# A nanobody against a STAS/SEC14 domain-containing protein

The target is a STAS/SEC14 domain-containing protein from Gammaproteobacteria.

Target sequence: MQKRQTKAYQIQQIDQVLWVQVFGVSTLLGTEEYVRDFRTLVAPATAKPWAVVLDIRQWQPSPAQALELLKQNSVWAIANNLHHVELLLPTDELLTWQYLKATEVQKPAYLTRHIAEDEASARQFLQAAGYLKGAD

Starting nanobody, numbered sequentially along the chain: DVQLQESGGGLVQAGGSLRLSCAASGSISSFNIMGWWRQAPGKEREFVARISSSGYTYLADSVKGRFTISIDSAENTLALQMNRLKPEDTAVYYCFAANSKVYWGQGTQVTVSS

Here is the predicted structure of the unmutated complex.
């Protein structure tokens, strides 16, 4: 089991799923650390299709340079076999729009994305799709 | 509520072929992903294959090169073509479809005799 936790984020790799939770205020330096940890933790899974759960319900606005790093990390992830994204979005519509717009990238045909109601529904989808090992 | 029904299971000799179908009560274009799992007696469920709404497919290593998954939009069905069947492919095969919810079929038995 591979896991990183800081005051700003928690990242854990399980099977073919990278679980990401972001809290607090993002800085450029903190975003650089996040991207390094993201790529390090998912690296063992990138030989095959993998999925990410992005829990950004507690994400707060980031400076433009940090948002560009997040966008480039999306490009990197897609180039490294990311095939599915489960999004847990904040209730604030402005924050949601800012995140989605800032990280908008061209999606290849194999990439799917789903806005999850909660973590349990995201887990059910990921298990059915075969990114997580079967129950029990 | 969406209902899924599998068909095409049965008994086949090793080396043979079978084609499973999964009919959906709603339009299959409404799902992000569809696919198949299987479960042999006394074993955990095993992922077999998935197909995205865009037609991208992924198969488990154990069946890659032998099985093909496809969607027939005109018939509104998901299919699993199983070639070069082995006794270890014996299982109940379940189709699934997923969007905001995950739907499962009732299962169809496939038995491969040696």
């Amino acid at each position: 089991m591979q896991k990183r936790q800081t005051k700003a984020y928690q990242i854990q790799q399980i099977d073919q799923v990278l679980w990401v939770q972001v809290f607090g205020v993002s800085t450029l330096l903190g975003t650089e650390e996040y991207v390094r940890d993201f790529r390090t933790l998912v690296a063992p899974a990138t030989a095959k299709p993998w999925a990410v759960v992005l829990d950004i319900r507690q994400w707060q606005p980031s400076p433009a340079q940090a948002l560009e790093l997040l966008k480039q990390n999306s490009v990197w992830a897609i180039a490294n076999n990311l095939h599915h994204v489960e999004l847990l979005l904040p209730t604030d519509e402005l924050l949601t729009w800012q995140y989605l717009k800032a990280t908008e990238v061209q999606k290849p045909a194999y990439l799917t994305r789903h806005i999850a109601e909660d973590e349990a529904s995201a887990r059910q989808f990921l298990q059915a799709a075969g990114y997580l090992k079967g129950a029990d | 509520d969406v209902q899924l029904q599998e068909s095409g299971g049965g008994l086949v000799q090793a080396g043979g072929s079978l084609r499973l179908s999964c009919a959906a009560s709603g339009s299959i274009s409404s799902f992000n992903i569809m696919g198949w799992w299987r479960q042999a007696p006394g074993k955990e469920r095993e992922f077999v294959a998935r197909i995205s709404s865009s037609g991208y497919t992924y198969l488990a290593d154990s069946v890659k090169g032998r099985f093909t998954i496809s969607i027939d939009s005109a018939e509104n069905t998901l299919a699993l073509q199983m070639n070069r069947l082995k006794p270890e492919d014996t299982a109940v095969y379940y189709c699934f479809a997923a969007n905001s919810k995950v739907y499962w079929g009732q299962g169809t038995q496939v038995t491969v005799s040696s």

All structures and binding effects described here are computed predictions, not measurements.

## 1. Ser100 to Lys

Ser100, in the binder's CDR3, only grazes target His114. With Lys in its place, predicted association with the target is on par with the current lead, the starting nanobody, which is retained. Lysine makes the same marginal contact, so its length and charge appear to find no use.

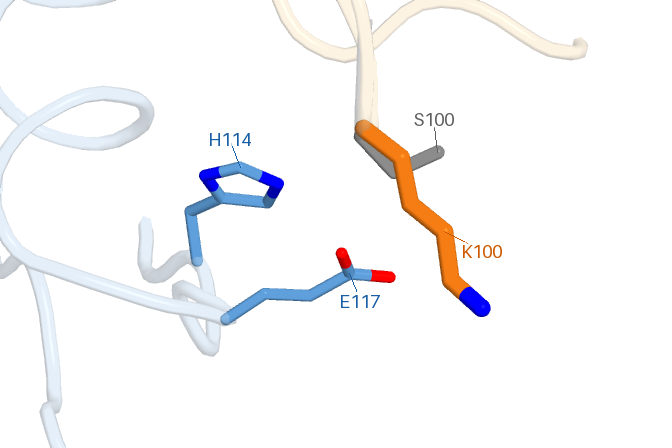
Ser100 to Lys near target His114 and Glu117, with the old side chain gray, the new one orange and target residues blue. Here and below, any dashes link polar atoms that lie close in one sampled model; the text goes by what most predictions agree on, which may be fewer bonds.

## 2. Ala98 to Tyr

Ala98 of CDR3 rests against Phe125 in a target helix. Compared with the current lead, the Tyr mutant shows a predicted loss of affinity and is set aside. Tyrosine reaches target Phe125 and hydrogen-bonds to His114, but binder Asn32 loses its contact with Phe125. The ring probably crowds its neighbor.

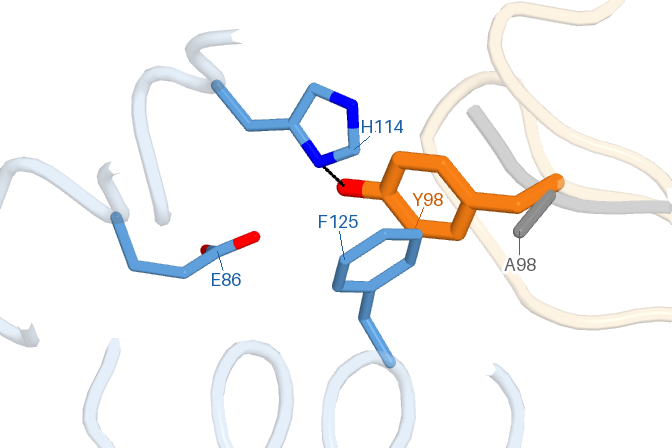
Ala98 to Tyr, with target Glu86, His114 and Phe125.

## 3. Tyr58 to Leu

Tyr58 of CDR2 lies against Pro49 in a target loop. On mutation to Leu, modelled binding drops, so Tyr stays. Leucine still meets Pro49. Elsewhere, binder Ile33 and Ser54 gain packing with target Ala129 and Ala109, respectively, while binder Asn32 leaves target Phe125. Aromatic rings stack well on proline, which may explain the preference.

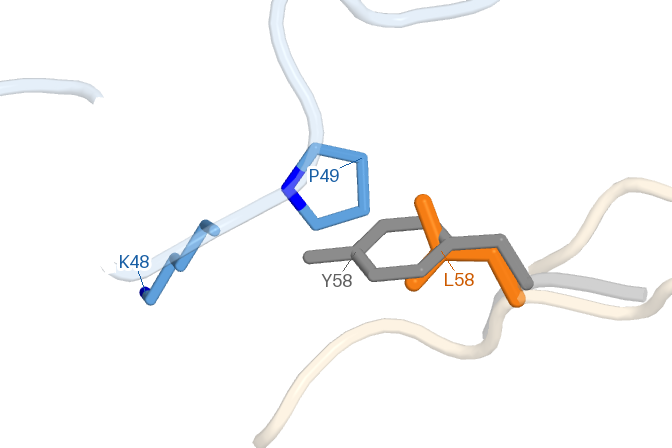
Tyr58 to Leu, with target Lys48 and Pro49.

## 4. Phe96 to Tyr

Phe96 of CDR3 covers the target's helical Ala128 and Ala129. For the Tyr mutant, predicted association is disfavored relative to the current lead, and Phe is kept. Tyrosine preserves this packing and adds a hydrogen bond to the Ala128 backbone. The contacts do not explain the loss, though stripping water from the hydroxyl may cost more than the bond returns.

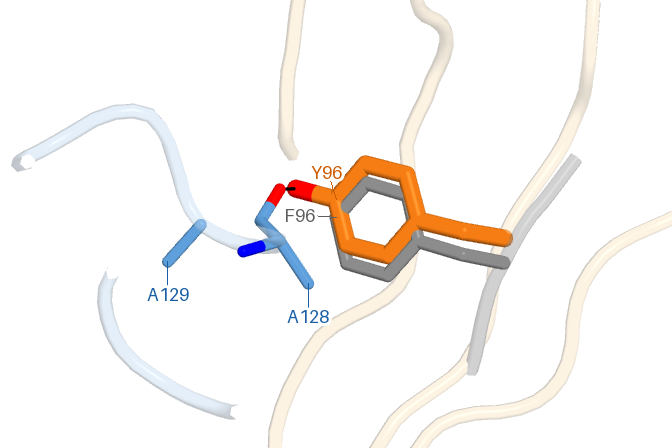
Phe96 to Tyr, with target Ala128 and Ala129.

## 5. Asn99 to Leu

Asn99 of CDR3 forms a backbone hydrogen bond with target His114. The Leu mutant shows a computed gain in affinity and becomes the current lead. Leucine lacks that bond and merely brushes target His114 and Phe125, while binder Ile33 gains contact with target Ala129, and binder Ser54 with target Ala109. The nanobody may settle differently, but those same contacts arose in the Tyr58 to Leu mutant, so they are an incomplete explanation.

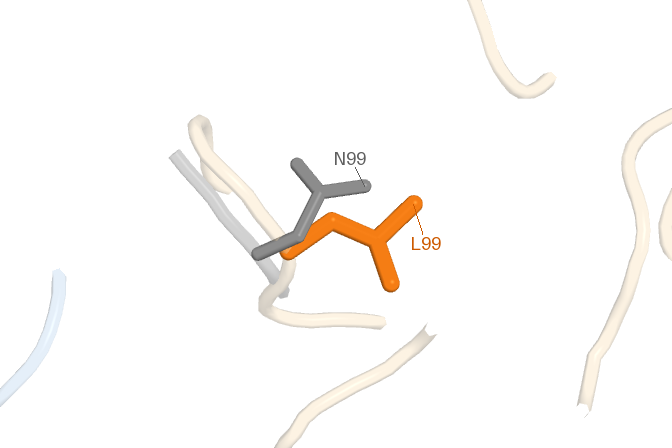
Asn99 to Leu, with no target residue close enough to be drawn.

## 6. Ala98 to Trp

In the current lead, binder Ala98 still sits against target Phe125. With Trp here, modelled binding drops sharply, and Ala remains. The indole touches target His84, His114 and Phe125, but CDR1 pays for it: Asn32 loses both Phe125 and a hydrogen bond to the target's Arg113 backbone, and Ile33 loses target Ala129. As with tyrosine, a bulky ring seems to displace useful neighbors.

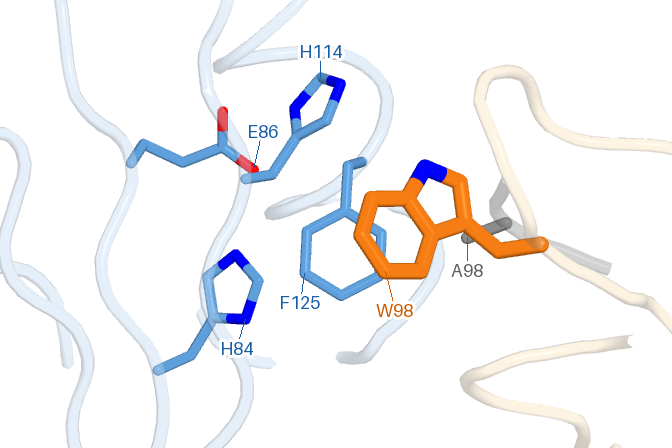
Ala98 to Trp, with target His84, Glu86, His114 and Phe125.

## 7. Asn32 to Asp

Asn32 of CDR1 contacts target Phe125 and hydrogen-bonds to the backbone of target Arg113. The Asp mutant's predicted association is disfavored relative to the current lead, so it is dropped. Aspartate keeps Phe125 but loses the hydrogen bond, and binder Ile33 parts from target Ala129. A carboxylate cannot donate a hydrogen bond as the amide can, and its charge is probably unwelcome beside an aromatic face.

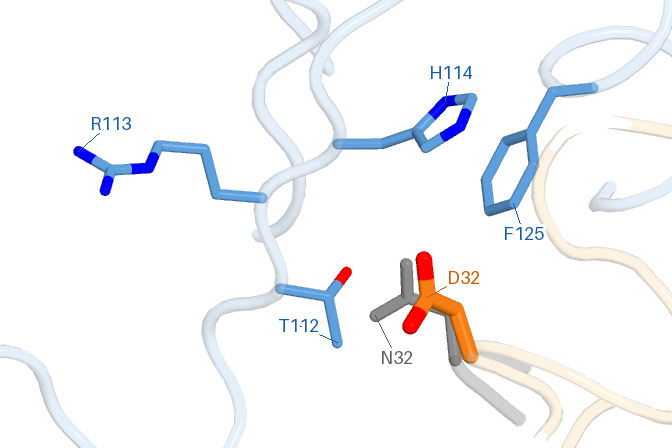
Asn32 to Asp, with target Thr112, Arg113, His114 and Phe125.

## 8. Asn32 to Leu

The same binder Asn32, which links the target's Arg113 backbone and Phe125, is next mutated to Leu. Computed affinity shows no appreciable change, and the current lead stands. Leucine gives up the hydrogen bond but lies against target Thr112 and His114 as well as Phe125. Broader nonpolar contact plausibly offsets the lost bond.

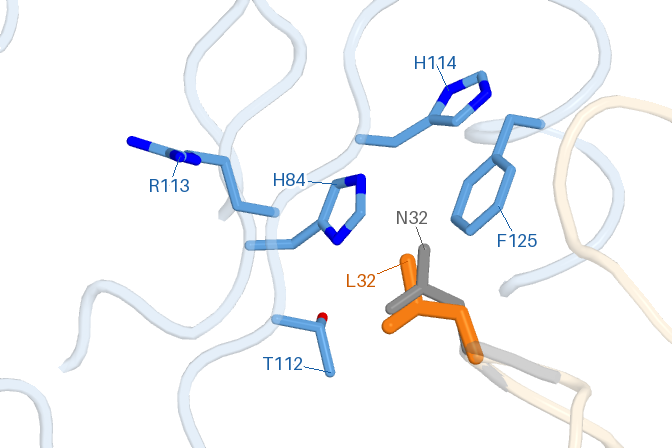
Asn32 to Leu, with target His84, Thr112, Arg113, His114 and Phe125.

## 9. Asn32 to Ile

Ile now replaces binder Asn32 and its contacts with target Arg113 and Phe125. Modelled binding rises, and this mutant becomes the current lead. Isoleucine meets target Thr112, His114 and Phe125, just as leucine does, so the partners alone do not explain the difference. Branching closer to the backbone may fit this space between strand and helix more snugly.

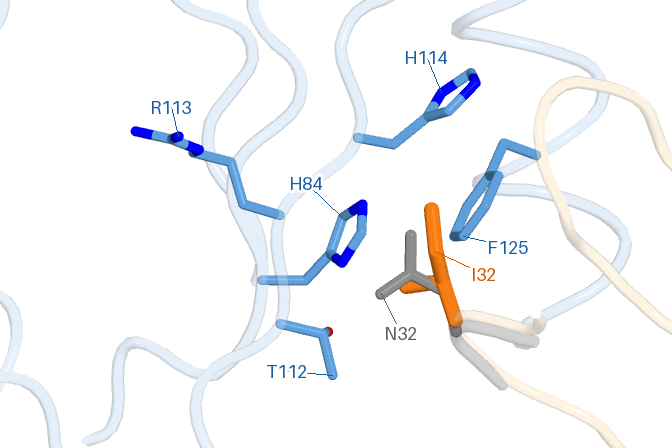
Asn32 to Ile, with target His84, Thr112, Arg113, His114 and Phe125.

## 10. Ser100 to Gly

In the current lead, Ser100 of CDR3 makes a backbone hydrogen bond with target His114. Predicted association for the Gly mutant is on par with that lead, and Ser is retained. Glycine lacks the bond and only skims target His114 and Phe125, suggesting that neither the bond nor the serine side chain contributes much.

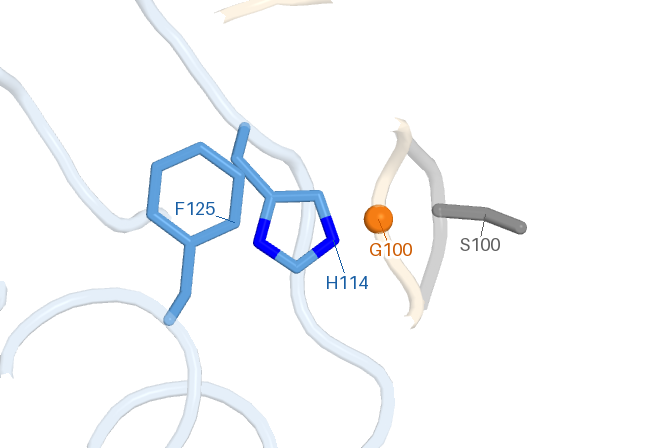
Ser100 to Gly, with target His114 and Phe125.

## 11. Leu99 to Ala

Binder Leu99 has only glancing contact with target His114 and Phe125. Against the current lead, the Ala mutant shows essentially no change in predicted affinity, so Leu stays. Alanine restores a backbone hydrogen bond with His114, and binder Val102 gains contact with target Gln124. The earlier gain here may therefore owe more to removing asparagine than to leucine's bulk.

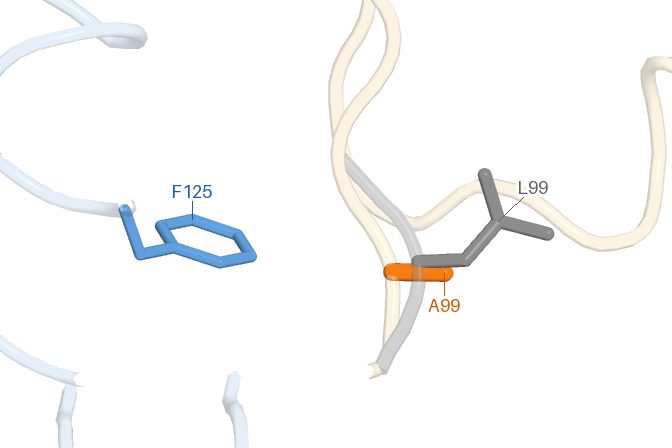
Leu99 to Ala, with target Phe125.

## 12. Ser54 to Leu

Ser54 of CDR2 touches Ala109 in a target loop and hydrogen-bonds to its backbone. With Leu substituted, modelled binding holds steady, and the mutation is not adopted. Leucine keeps the contact without the bond, while binder Tyr56 exchanges target His83 for Ala109. Nonpolar contact seems to compensate for the polar interaction.

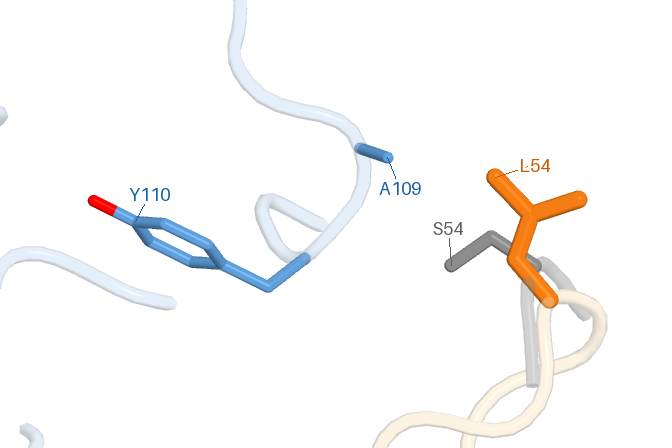
Ser54 to Leu, with target Ala109 and Tyr110.

## 13. Tyr56 to Trp

Tyr56 of CDR2 leans on the target loop residues His83 and Tyr110. For the Trp mutant, computed association matches the current lead, which is kept. Tryptophan engages the same partners, so either ring apparently suits this aromatic patch, with no reward for extra size.

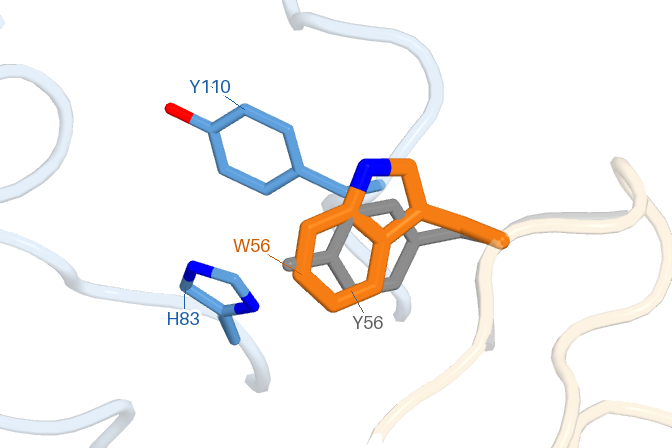
Tyr56 to Trp, with target His83 and Tyr110.

## 14. Ile32 to Trp

Binder Ile32 nestles against target Thr112, His114 and Phe125. The Trp mutant shows a large predicted loss of affinity relative to the current lead and is discarded. Tryptophan retains His114 and Phe125 but trades Thr112 for Arg113. The rigid indole is probably too large for a site that accommodates Asn, Leu and Ile.

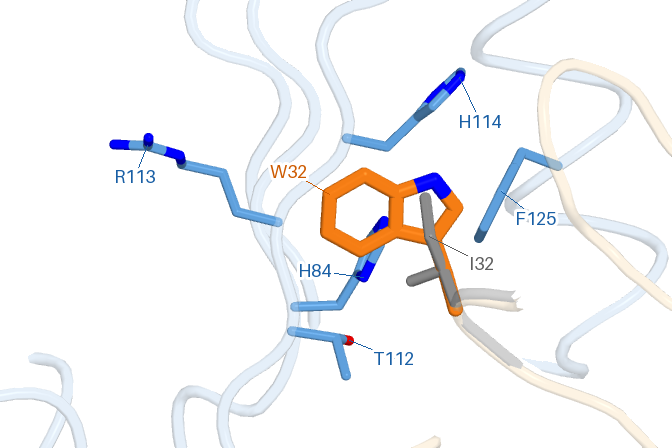
Ile32 to Trp, with target His84, Thr112, Arg113, His114 and Phe125.

## 15. Ser52 to Thr

Ser52 of CDR2 lies just within reach of target Thr112. On mutation to Thr, modelled binding holds steady, and Ser remains. Threonine makes fuller contact with Thr112, but an added methyl group is presumably too little to matter here.

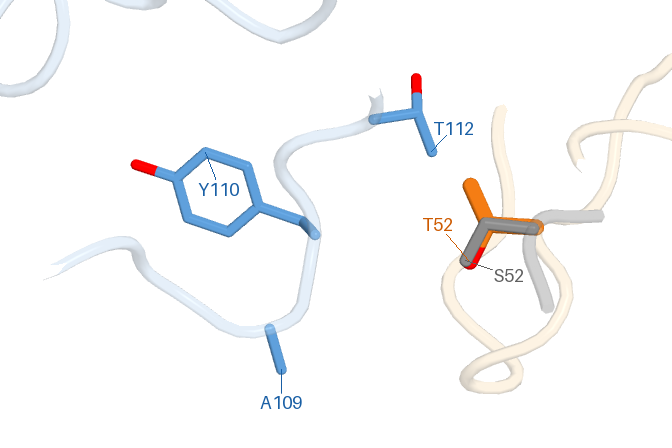
Ser52 to Thr, with target Ala109, Tyr110 and Thr112.

## What the predictions favor

The best design carries Asn32 to Ile and Asn99 to Leu. It is predicted to bind better than the starting nanobody, with a confidently modelled interface.

Final sequence: DVQLQESGGGLVQAGGSLRLSCAASGSISSFIIMGWWRQAPGKEREFVARISSSGYTYLADSVKGRFTISIDSAENTLALQMNRLKPEDTAVYYCFAALSKVYWGQGTQVTVSS

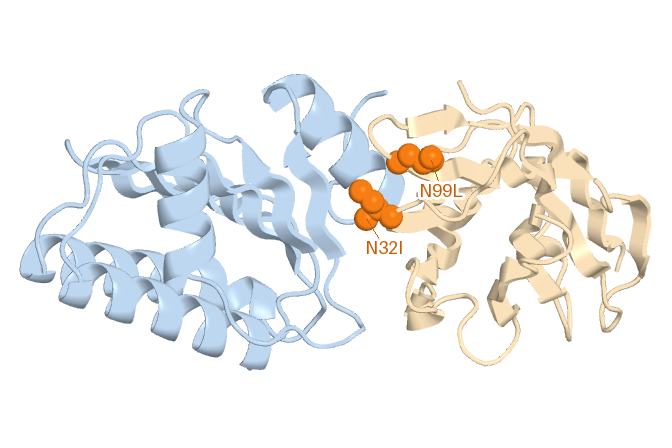
The final complex, with the target pale blue, the binder pale orange and the side chains that differ from the start as orange spheres.

The modelled interface centers on the target helix bearing Phe125, Ala128 and Ala129. Binder Ile32, Ile33 and Ala98 surround Phe125, while Trp37, Phe47, Phe96, Val102 and Trp104 cover the alanines. Binder Trp37 and Arg50 hydrogen-bond to the helix backbone, Arg50 also bonds to target Tyr131, and binder Asp61 forms a salt bridge with target Lys48. These polar anchors are never mutated, so their individual worth is unknown.

On the binder, the predictions favor a compact, branched hydrophobe at position 32, ideally Ile, and a small residue at 98. They prefer Phe to Tyr at 96, Tyr to Leu at 58, and Leu to Asn at 99, where Ala serves about equally well. Position 56 accepts Tyr or Trp, and positions 52, 54 and 100 tolerate the mutations tried without benefit.

The changes to avoid are bulky rings at 32 or 98, a negative charge at 32 and a hydroxyl on the ring at 96. Against this target, a close nonpolar fit that leaves neighboring contacts intact appears to count for more than an added hydrogen bond.